The target was a DUF4431 domain-containing protein from Xanthomonas.

Target sequence: MLRHFAFLLPLLLAASSAANAQCLPGQPEVVRLTGVLERVTFAGPPNYESVQDGDEAETYFVLRLPAQVCVRDDDQGVVSAASLQLLLEPGQYDLFRPQLGKRITLPGELWPAETGHHHTPLMFTPARGKTG

Starting binder sequence: QTAEEERKEFVAFLNRQLKKMKAEKEKTPEIQEMIKDIENALKSPDKPLKALKNVMGPGAGGGPKSKSAAKASAEGSKNMPYYIRKIVLRFLQ

Computed backbone of the complex, before any changes:
Amino acid sequence: MLRHFAFLLPLLLAASSAANAQCLPGQPEVVRLTGVLERVTFAGPPNYESVQDGDEAETYFVLRLPAQVCVRDDDQGVVSAASLQLLLEPGQYDLFRPQLGKRITLPGELWPAETGHHHTPLMFTPARGKTG
Amino acid sequence: QTAEEERKEFVAFLNRQLKKMKAEKEKTPEIQEMIKDIENALKSPDKPLKALKNVMGPGAGGGPKSKSAAKASAEGSKNMPYYIRKIVLRFLQ
């Protein structure tokens, strides 16, 4: 009977420790994130629910992370995501398009979604990769 | 959504960004310039919005739009302050 209780206790403590992990800083702080770059089509206006049911299709690049990250925001509290829709400038879509499907590391700024066009709870604005 | 409704939403979005900048404890020269740029954009919000709308709206990741729309948008954005361009892209995407 005593031997069975020892196995349960270490497992519970490990789970509690993981739940208290610190979030990443949000903008304006720059963080480096690694994930698989994807092109994703989301349901857009008017209902943001289903392209099949007649909503507009919206296509963005997304960084799919290996694990969930979080940011603490003054207005929204703790916001978590495992995929990040990227905010890109006109030339950046063409620049990043050859990297689709690949694991890449990007420096950038995390911020919470603000509009219906923001399809992940956290957005990511890549920093410029070199001096301009 | 009508053009007037979109304009009102963009003005509201600009005012939210302005409020965040003004709430900064330390107003670096960069933050002060961002405040100035947002206040100037509020005087004529249609200009920055129109400059980027045709090429960077919803679905921007699906591929290039028409060449004429892309050319017109690039010409209209030529003298746009950097932080205004970022705000407009954040509004449009």

All structures and effects on binding described here were computed, not measured.

## Round 1: Met56Leu

Met56Leu, in helix 3 of the binder, left computed binding about level. Methionine had rested against target Glu89, Pro90 and Tyr93, whereas the shorter leucine reached only Pro90, suggesting that the extra reach mattered little. The starting design remained the parent, the best design so far and the basis for the next round.

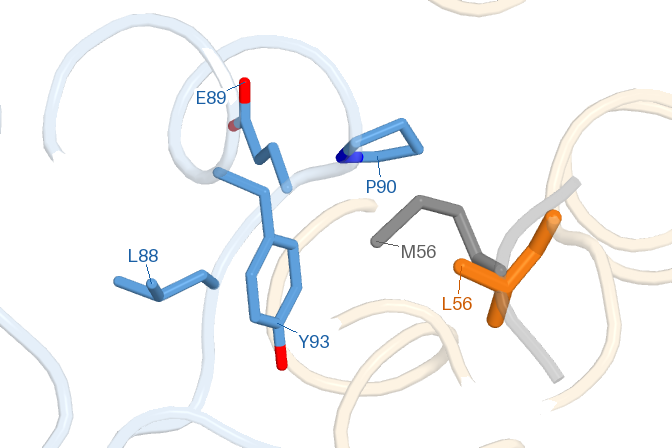
Met56Leu, with the old side chain gray, the new one orange, and target Leu88, Glu89, Pro90 and Tyr93 blue. Here and below, any dashes link polar atoms that lie close in one sampled model; the text follows the consensus of the predictions, so the two can differ.

## Round 2: Gln93Ile

At the binder's C-terminus, Gln93Ile was predicted to weaken binding. Glutamine had lain against target Tyr60 and Leu87, and its side chain had hydrogen-bonded to target Tyr93 and the Leu88 backbone. Isoleucine lacks the amide for such bonds, a plausible cause, although the variant could not be placed reliably on the target.

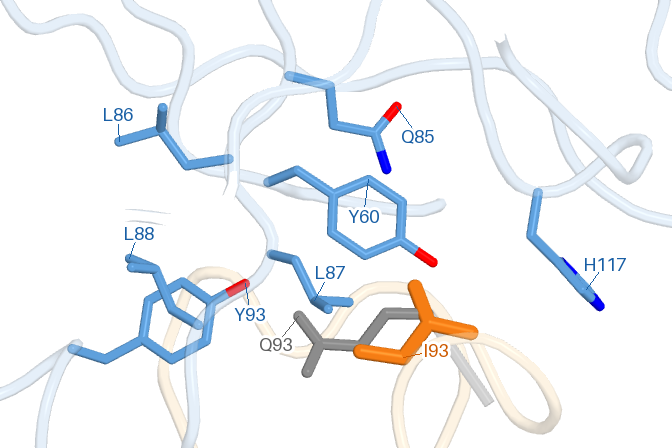
Gln93Ile near target Tyr60, Leu87, Leu88 and Tyr93.

## Round 3: Pro58Gln

The loop substitution Pro58Gln ranked alongside the parent. Proline had touched target Glu58 and His117; glutamine found no lasting partner, and the backbone hydrogen bond between binder Gly61 and target Thr59 also disappeared. These contacts apparently contributed little.

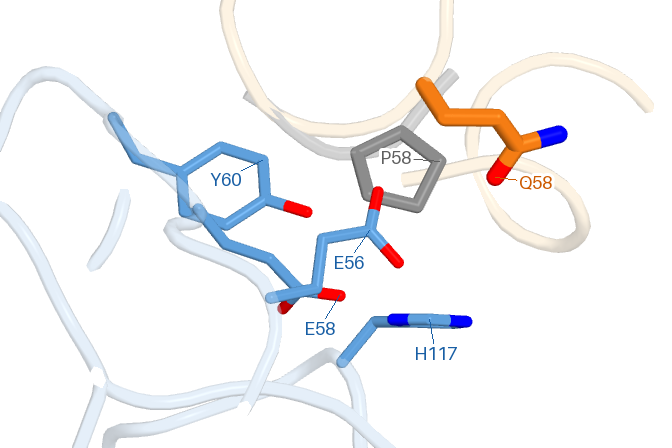
Pro58Gln beside target Glu58, Tyr60 and His117.

## Round 4: Gly61Asp

Predicted affinity was essentially unchanged by Gly61Asp, which was not kept. This loop position traded its backbone bond with target Thr59 for contact with target Phe61 and salt bridges to Arg39 and Arg97. Meanwhile, binder Gln93 lost several interactions, which may have offset the new charge pairing.

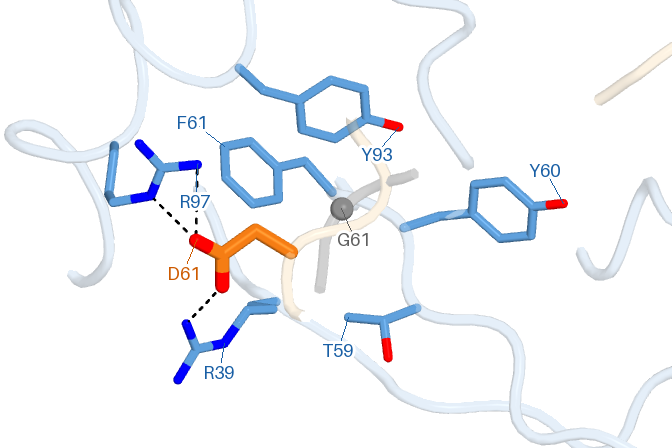
Gly61Asp with target Arg39, Thr59, Phe61 and Arg97.

## Round 5: Lys20His and Arg90Val

Together, Lys20His in helix 1 and Arg90Val in helix 5 produced a large predicted loss. Both original residues had formed salt bridges with target Glu114, and the arginine had also engaged target Gln27, Leu87, Trp111 and His118. No dependable binding arrangement emerged. Removing both positive charges was a likely cause, but their separate contributions were unresolved.

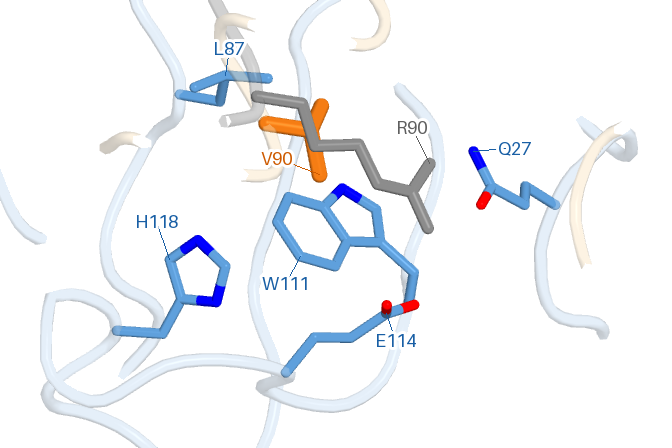
Arg90Val among target Gln27, Leu87, Trp111, Glu114 and His118.

## Round 6: Gly63Glu and Ser73Ala

Computed binding went up with Gly63Glu in the loop and Ser73Ala in helix 4, and both entered the parent. Glycine had only grazed target Arg97. Glutamate bridged target Arg39 and Arg97, made a backbone hydrogen bond with Thr59, and lay against Phe61 and Tyr93. Alanine met target Pro90, where serine had made no stable contact.

The binder also shifted, bringing its Met21, Glu24 and Ile31 against target Pro28 while some contacts of its Met56, Ala60 and Gly61 lapsed. A carboxylate between two arginines offered an attractive explanation, although this round isolated neither substitution.

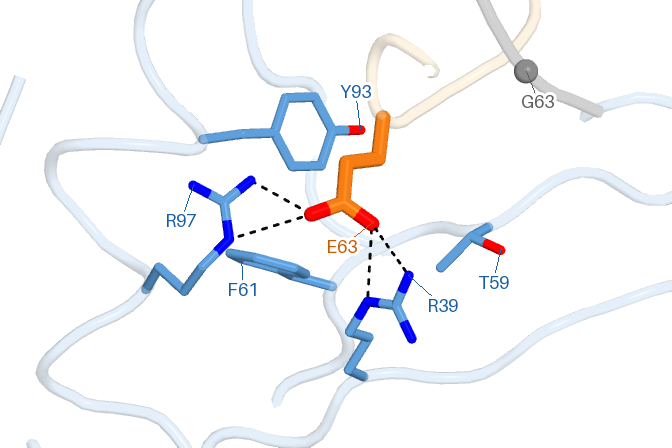
Gly63Glu near target Arg39, Thr59, Phe61, Tyr93 and Arg97, with the old binder superimposed on the new pose.

## Round 7: Glu63Trp

Glu63Trp ranked far worse than the new parent. The bulky, neutral indole merely brushed target Arg39, and both salt bridges and the backbone bond to target Thr59 were lost. Hydrophobic surface was evidently no replacement for an acid at this basic patch.

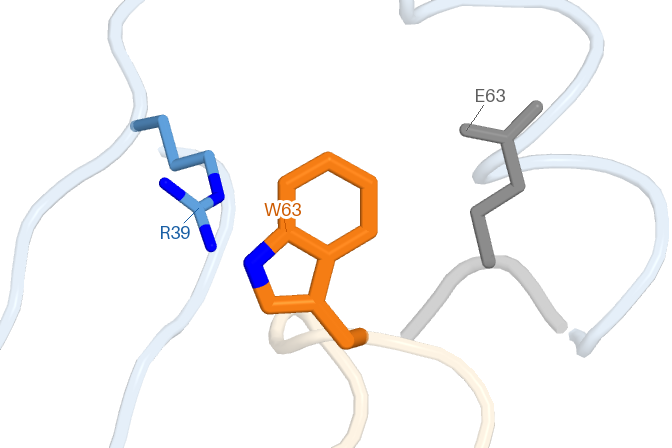
Glu63Trp beside target Arg39, with the old binder overlaid on the new pose.

## Round 8: Glu63Asp

Predicted affinity decreased with Glu63Asp. Aspartate preserved the salt bridges to target Arg39 and Arg97 and the backbone bond to Thr59, but no longer reached Phe61. Charge thus seemed only part of the requirement: glutamate's additional methylene probably allowed better packing or more comfortable salt-bridge geometry.

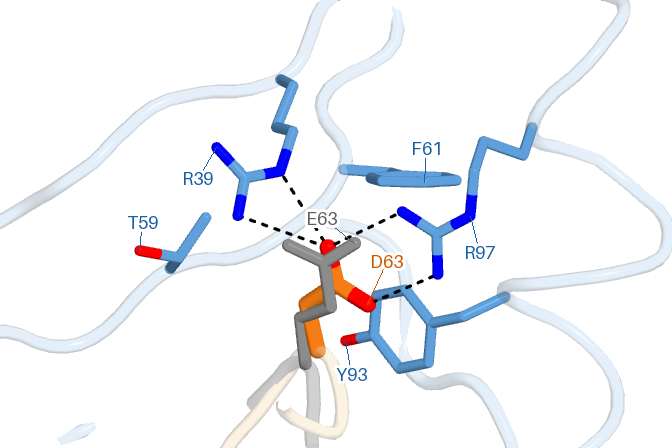
Glu63Asp with target Arg39, Thr59, Phe61, Tyr93 and Arg97.

## Round 9: Glu33Gln and Tyr82Trp

Combining Glu33Gln in helix 2 with Tyr82Trp in helix 5 gave a predicted loss. The neutral glutamine gave up a salt bridge to target Arg128, while tryptophan leaned on that arginine as tyrosine had. Binder Met21 and Ile31 also left target Pro28. The missing charge pair may have mattered, but the larger ring could not be excluded as a cause.

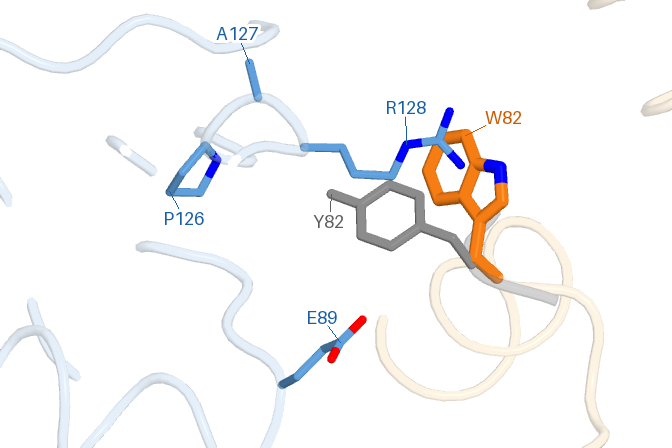
Tyr82Trp near target Glu89, Pro126, Ala127 and Arg128.

## Round 10: Gly62Ser

Gly62Ser was predicted to strengthen binding and was carried forward. Glycine had skimmed target Thr59, Tyr60 and Tyr93, whereas serine settled against Tyr60. Hydrogen bonds appeared from binder Gln17 to target Gln27 and from the binder's Gly61 backbone to target Tyr93, although binder Glu63 lost touch with target Phe61. Serine may have both filled a small space and restrained a flexible loop.

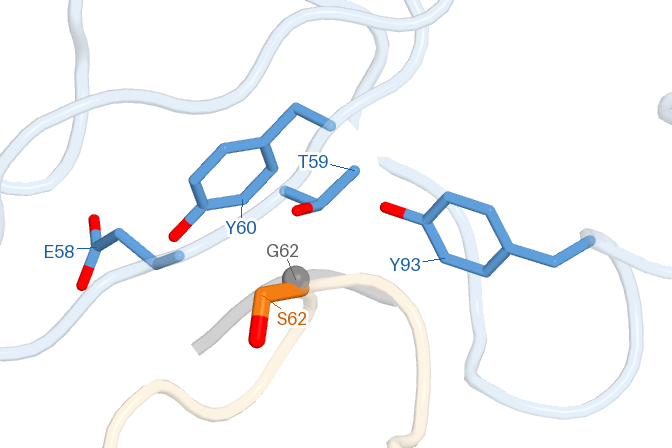
Gly62Ser beside target Glu58, Thr59, Tyr60 and Tyr93.

## Round 11: Tyr83Trp and Arg90Tyr

Computed binding went down sharply when helix 5 carried Tyr83Trp and Arg90Tyr. In the parent, Tyr83 had scarcely reached target Arg128, while Arg90 had hydrogen-bonded to target Gln27, rested on Trp111 and paired with Glu114. The variant's placement was too uncertain to interpret. Losing the better-connected arginine was the likelier cause, though this was not isolated.

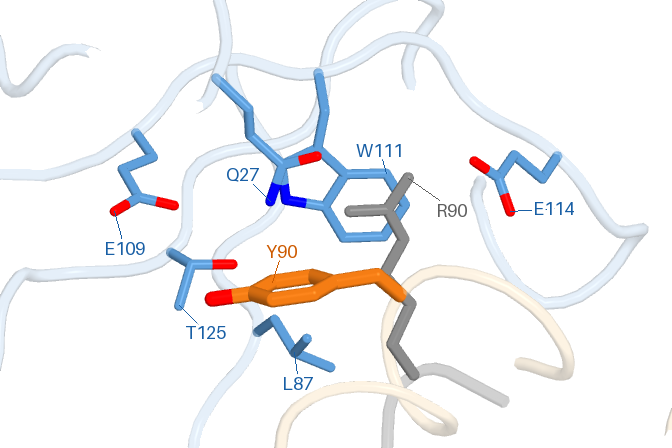
Arg90Tyr among target Gln27, Leu87, Trp111 and Glu114.

## Round 12: Arg90Val

On its own, Arg90Val ranked far worse. Valine made nonpolar contact with target Leu87 and Trp111 but could supply neither the hydrogen bond to Gln27 nor the salt bridge to Glu114. Binder Gln17 and Met21 also lost their hold on target Gln27 and Pro28. Packing alone appeared insufficient at this position.

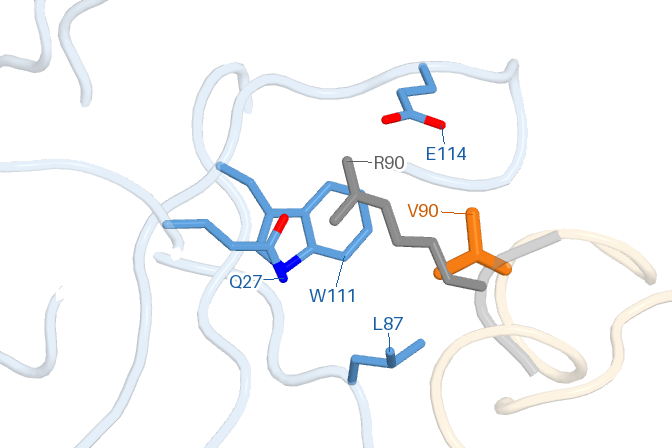
Arg90Val with target Gln27, Leu87, Trp111 and Glu114.

## Round 13: Ile87Leu

Ile87Leu, in the binder's helix 5, made no appreciable difference to predicted affinity and was not retained. Neither isomer made sustained contact with the target, consistent with a conservative exchange outside the binding surface.

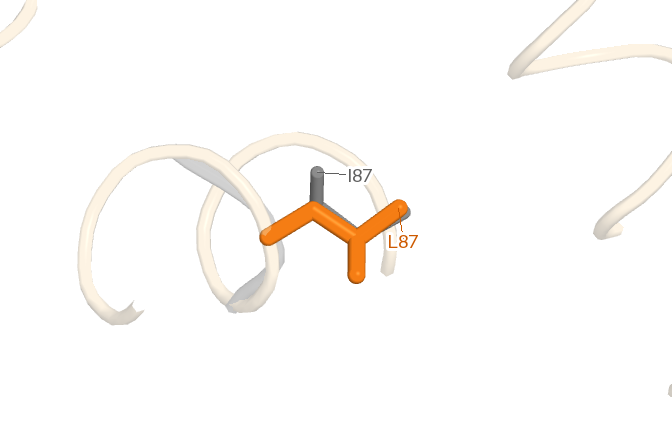
Ile87Leu, with no target residue near enough to be drawn.

## Round 14: Glu63Trp

Repeated in the parent containing Ser62, Glu63Trp again brought a large predicted loss. Tryptophan found no stable partner, forfeiting the bonds to target Arg39, Arg97 and Thr59. The binder shifted, and its Met21 and Glu24 left target Pro28, suggesting that the glutamate helped position the wider interface.

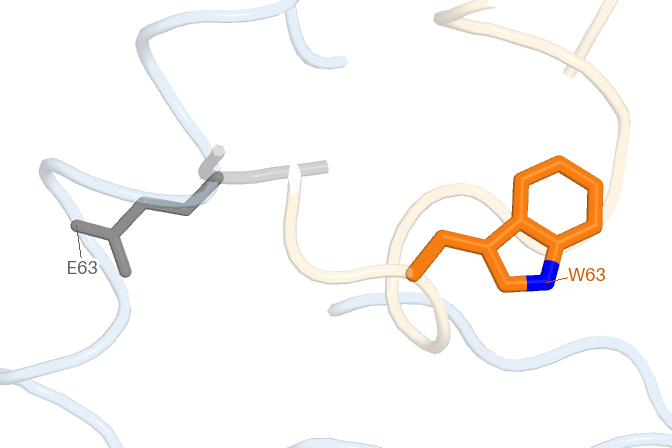
Glu63Trp, with the old binder superimposed on the new pose and no target residue close enough to show.

## Round 15: Glu24Ala

Predicted affinity increased with the loop substitution Glu24Ala, which joined the parent. Glutamate had touched target Pro28 but held its negative charge near target Glu29. Alanine made only glancing contact with either, so relief of repulsion probably outweighed the lost packing. Binder Met21 also gained contact with target Gln27, as did binder Lys86 and Arg90 with target Leu87.

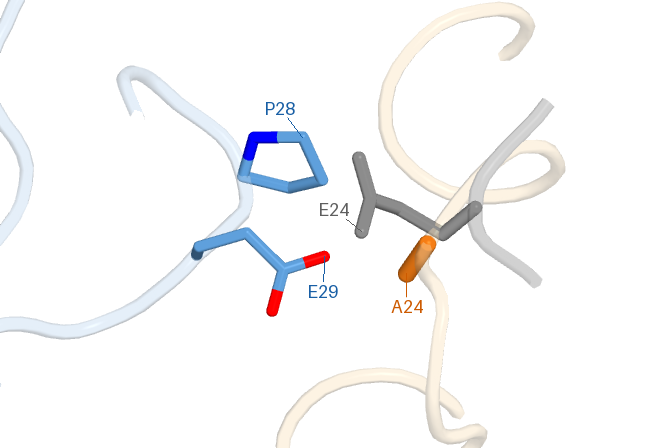
Glu24Ala beside target Pro28 and Glu29.

## Round 16: Arg90Glu

The charge reversal Arg90Glu was predicted to weaken binding greatly. Glutamate still lay against target Leu87 and Trp111 and hydrogen-bonded to Gln27, even adding a bond to Thr125. However, it lost the salt bridge to target Glu114 and sat near target Glu109. Together with the valine result, this pointed to a need for positive charge in these acidic surroundings.

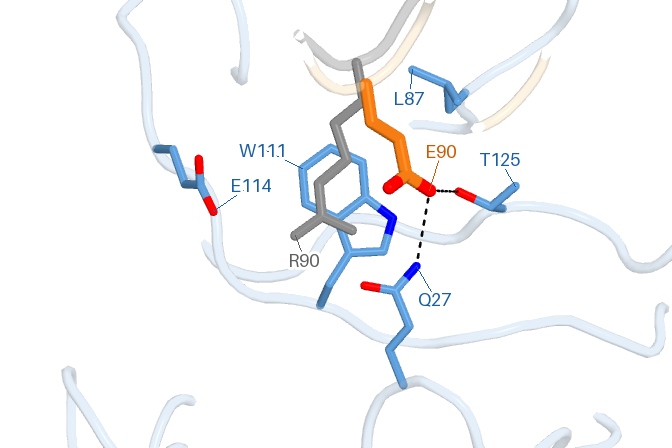
Arg90Glu among target Gln27, Leu87, Trp111, Glu114 and Thr125.

## Round 17: Ala60Asp

Ala60Asp ranked about level with the parent and was set aside. Alanine had hardly touched target Tyr60; aspartate made a backbone hydrogen bond to it but also pressed against the similarly charged target Glu58. The bond and the repulsion may have cancelled in this part of the loop.

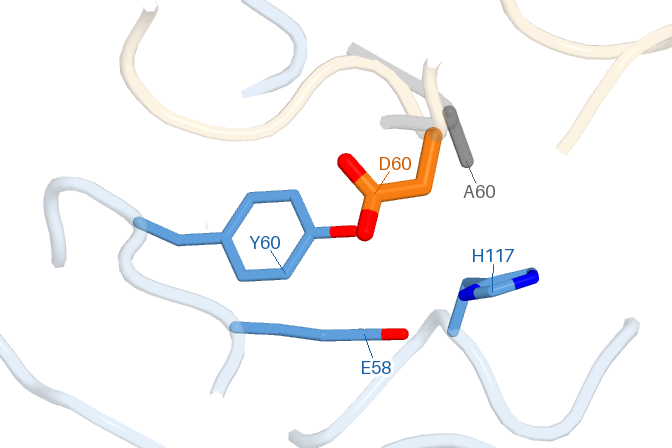
Ala60Asp near target Glu58, Tyr60 and His117.

## Round 18: Tyr82Glu and Lys86Val

With Tyr82Glu and Lys86Val in helix 5, computed binding held steady, and the parent stood. Glutamate exchanged tyrosine's hydrogen bond to the target Pro126 backbone for a salt bridge to target Arg128, while approaching the like charge of Glu89. Valine kept only the contact with target Thr125, losing lysine's hydrogen bonds to target Gln92 and the Leu87 backbone. Binder Tyr83 gained bonds to target Gln27 and Glu109, but binder Glu33 lost its salt bridge. Gains and losses may have balanced.

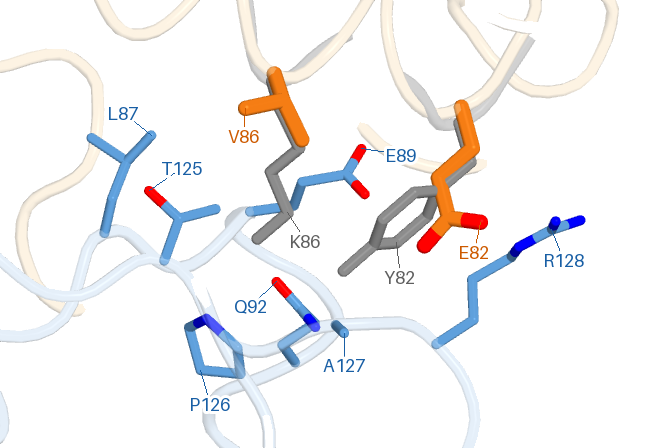
Tyr82Glu and Lys86Val with target Leu87, Glu89, Gln92, Thr125, Pro126 and Arg128.

## The final design

The best design came from round 15. It carried Glu24Ala, Gly62Ser, Gly63Glu and Ser73Ala, and ranked far better than the start.

Final binder sequence: QTAEEERKEFVAFLNRQLKKMKAAKEKTPEIQEMIKDIENALKSPDKPLKALKNVMGPGAGSEPKSKSAAKAAAEGSKNMPYYIRKIVLRFLQ

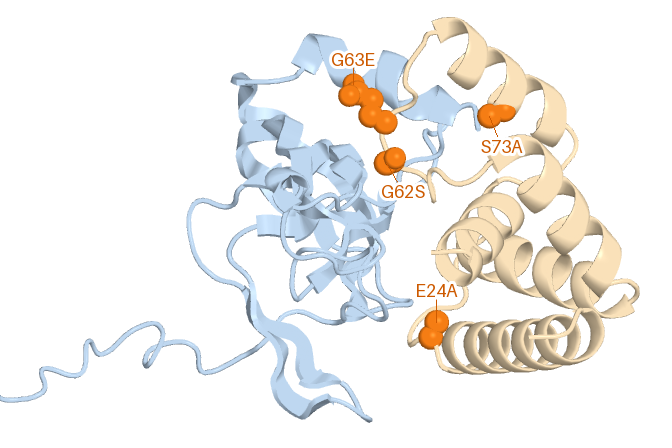
The final complex, with the target pale blue, the binder pale orange and side chains that differ from the start as orange spheres.

The predictions favored two oppositely charged anchors on the binder. Position 63 called for glutamate, pairing with target Arg39 and Arg97 while its backbone bonded to Thr59; aspartate served less well and tryptophan far less. Position 90 called for arginine, which combined a salt bridge to target Glu114, a hydrogen bond to Gln27 and packing against Leu87 and Trp111.

Around these anchors, the predictions favored serine at binder position 62, against target Tyr60, and a small neutral residue at 24, near target Glu29. Binder Ala73 against target Pro90, and binder Glu33 and Tyr82 at target Arg128, supported the modelled interface, although none was tested alone. Binder positions 56, 58, 60, 61 and 87 tolerated the substitutions tried. The changes to avoid were a bulky neutral residue at 63, loss of positive charge at 90, an acid at 24, and isoleucine in place of the terminal glutamine.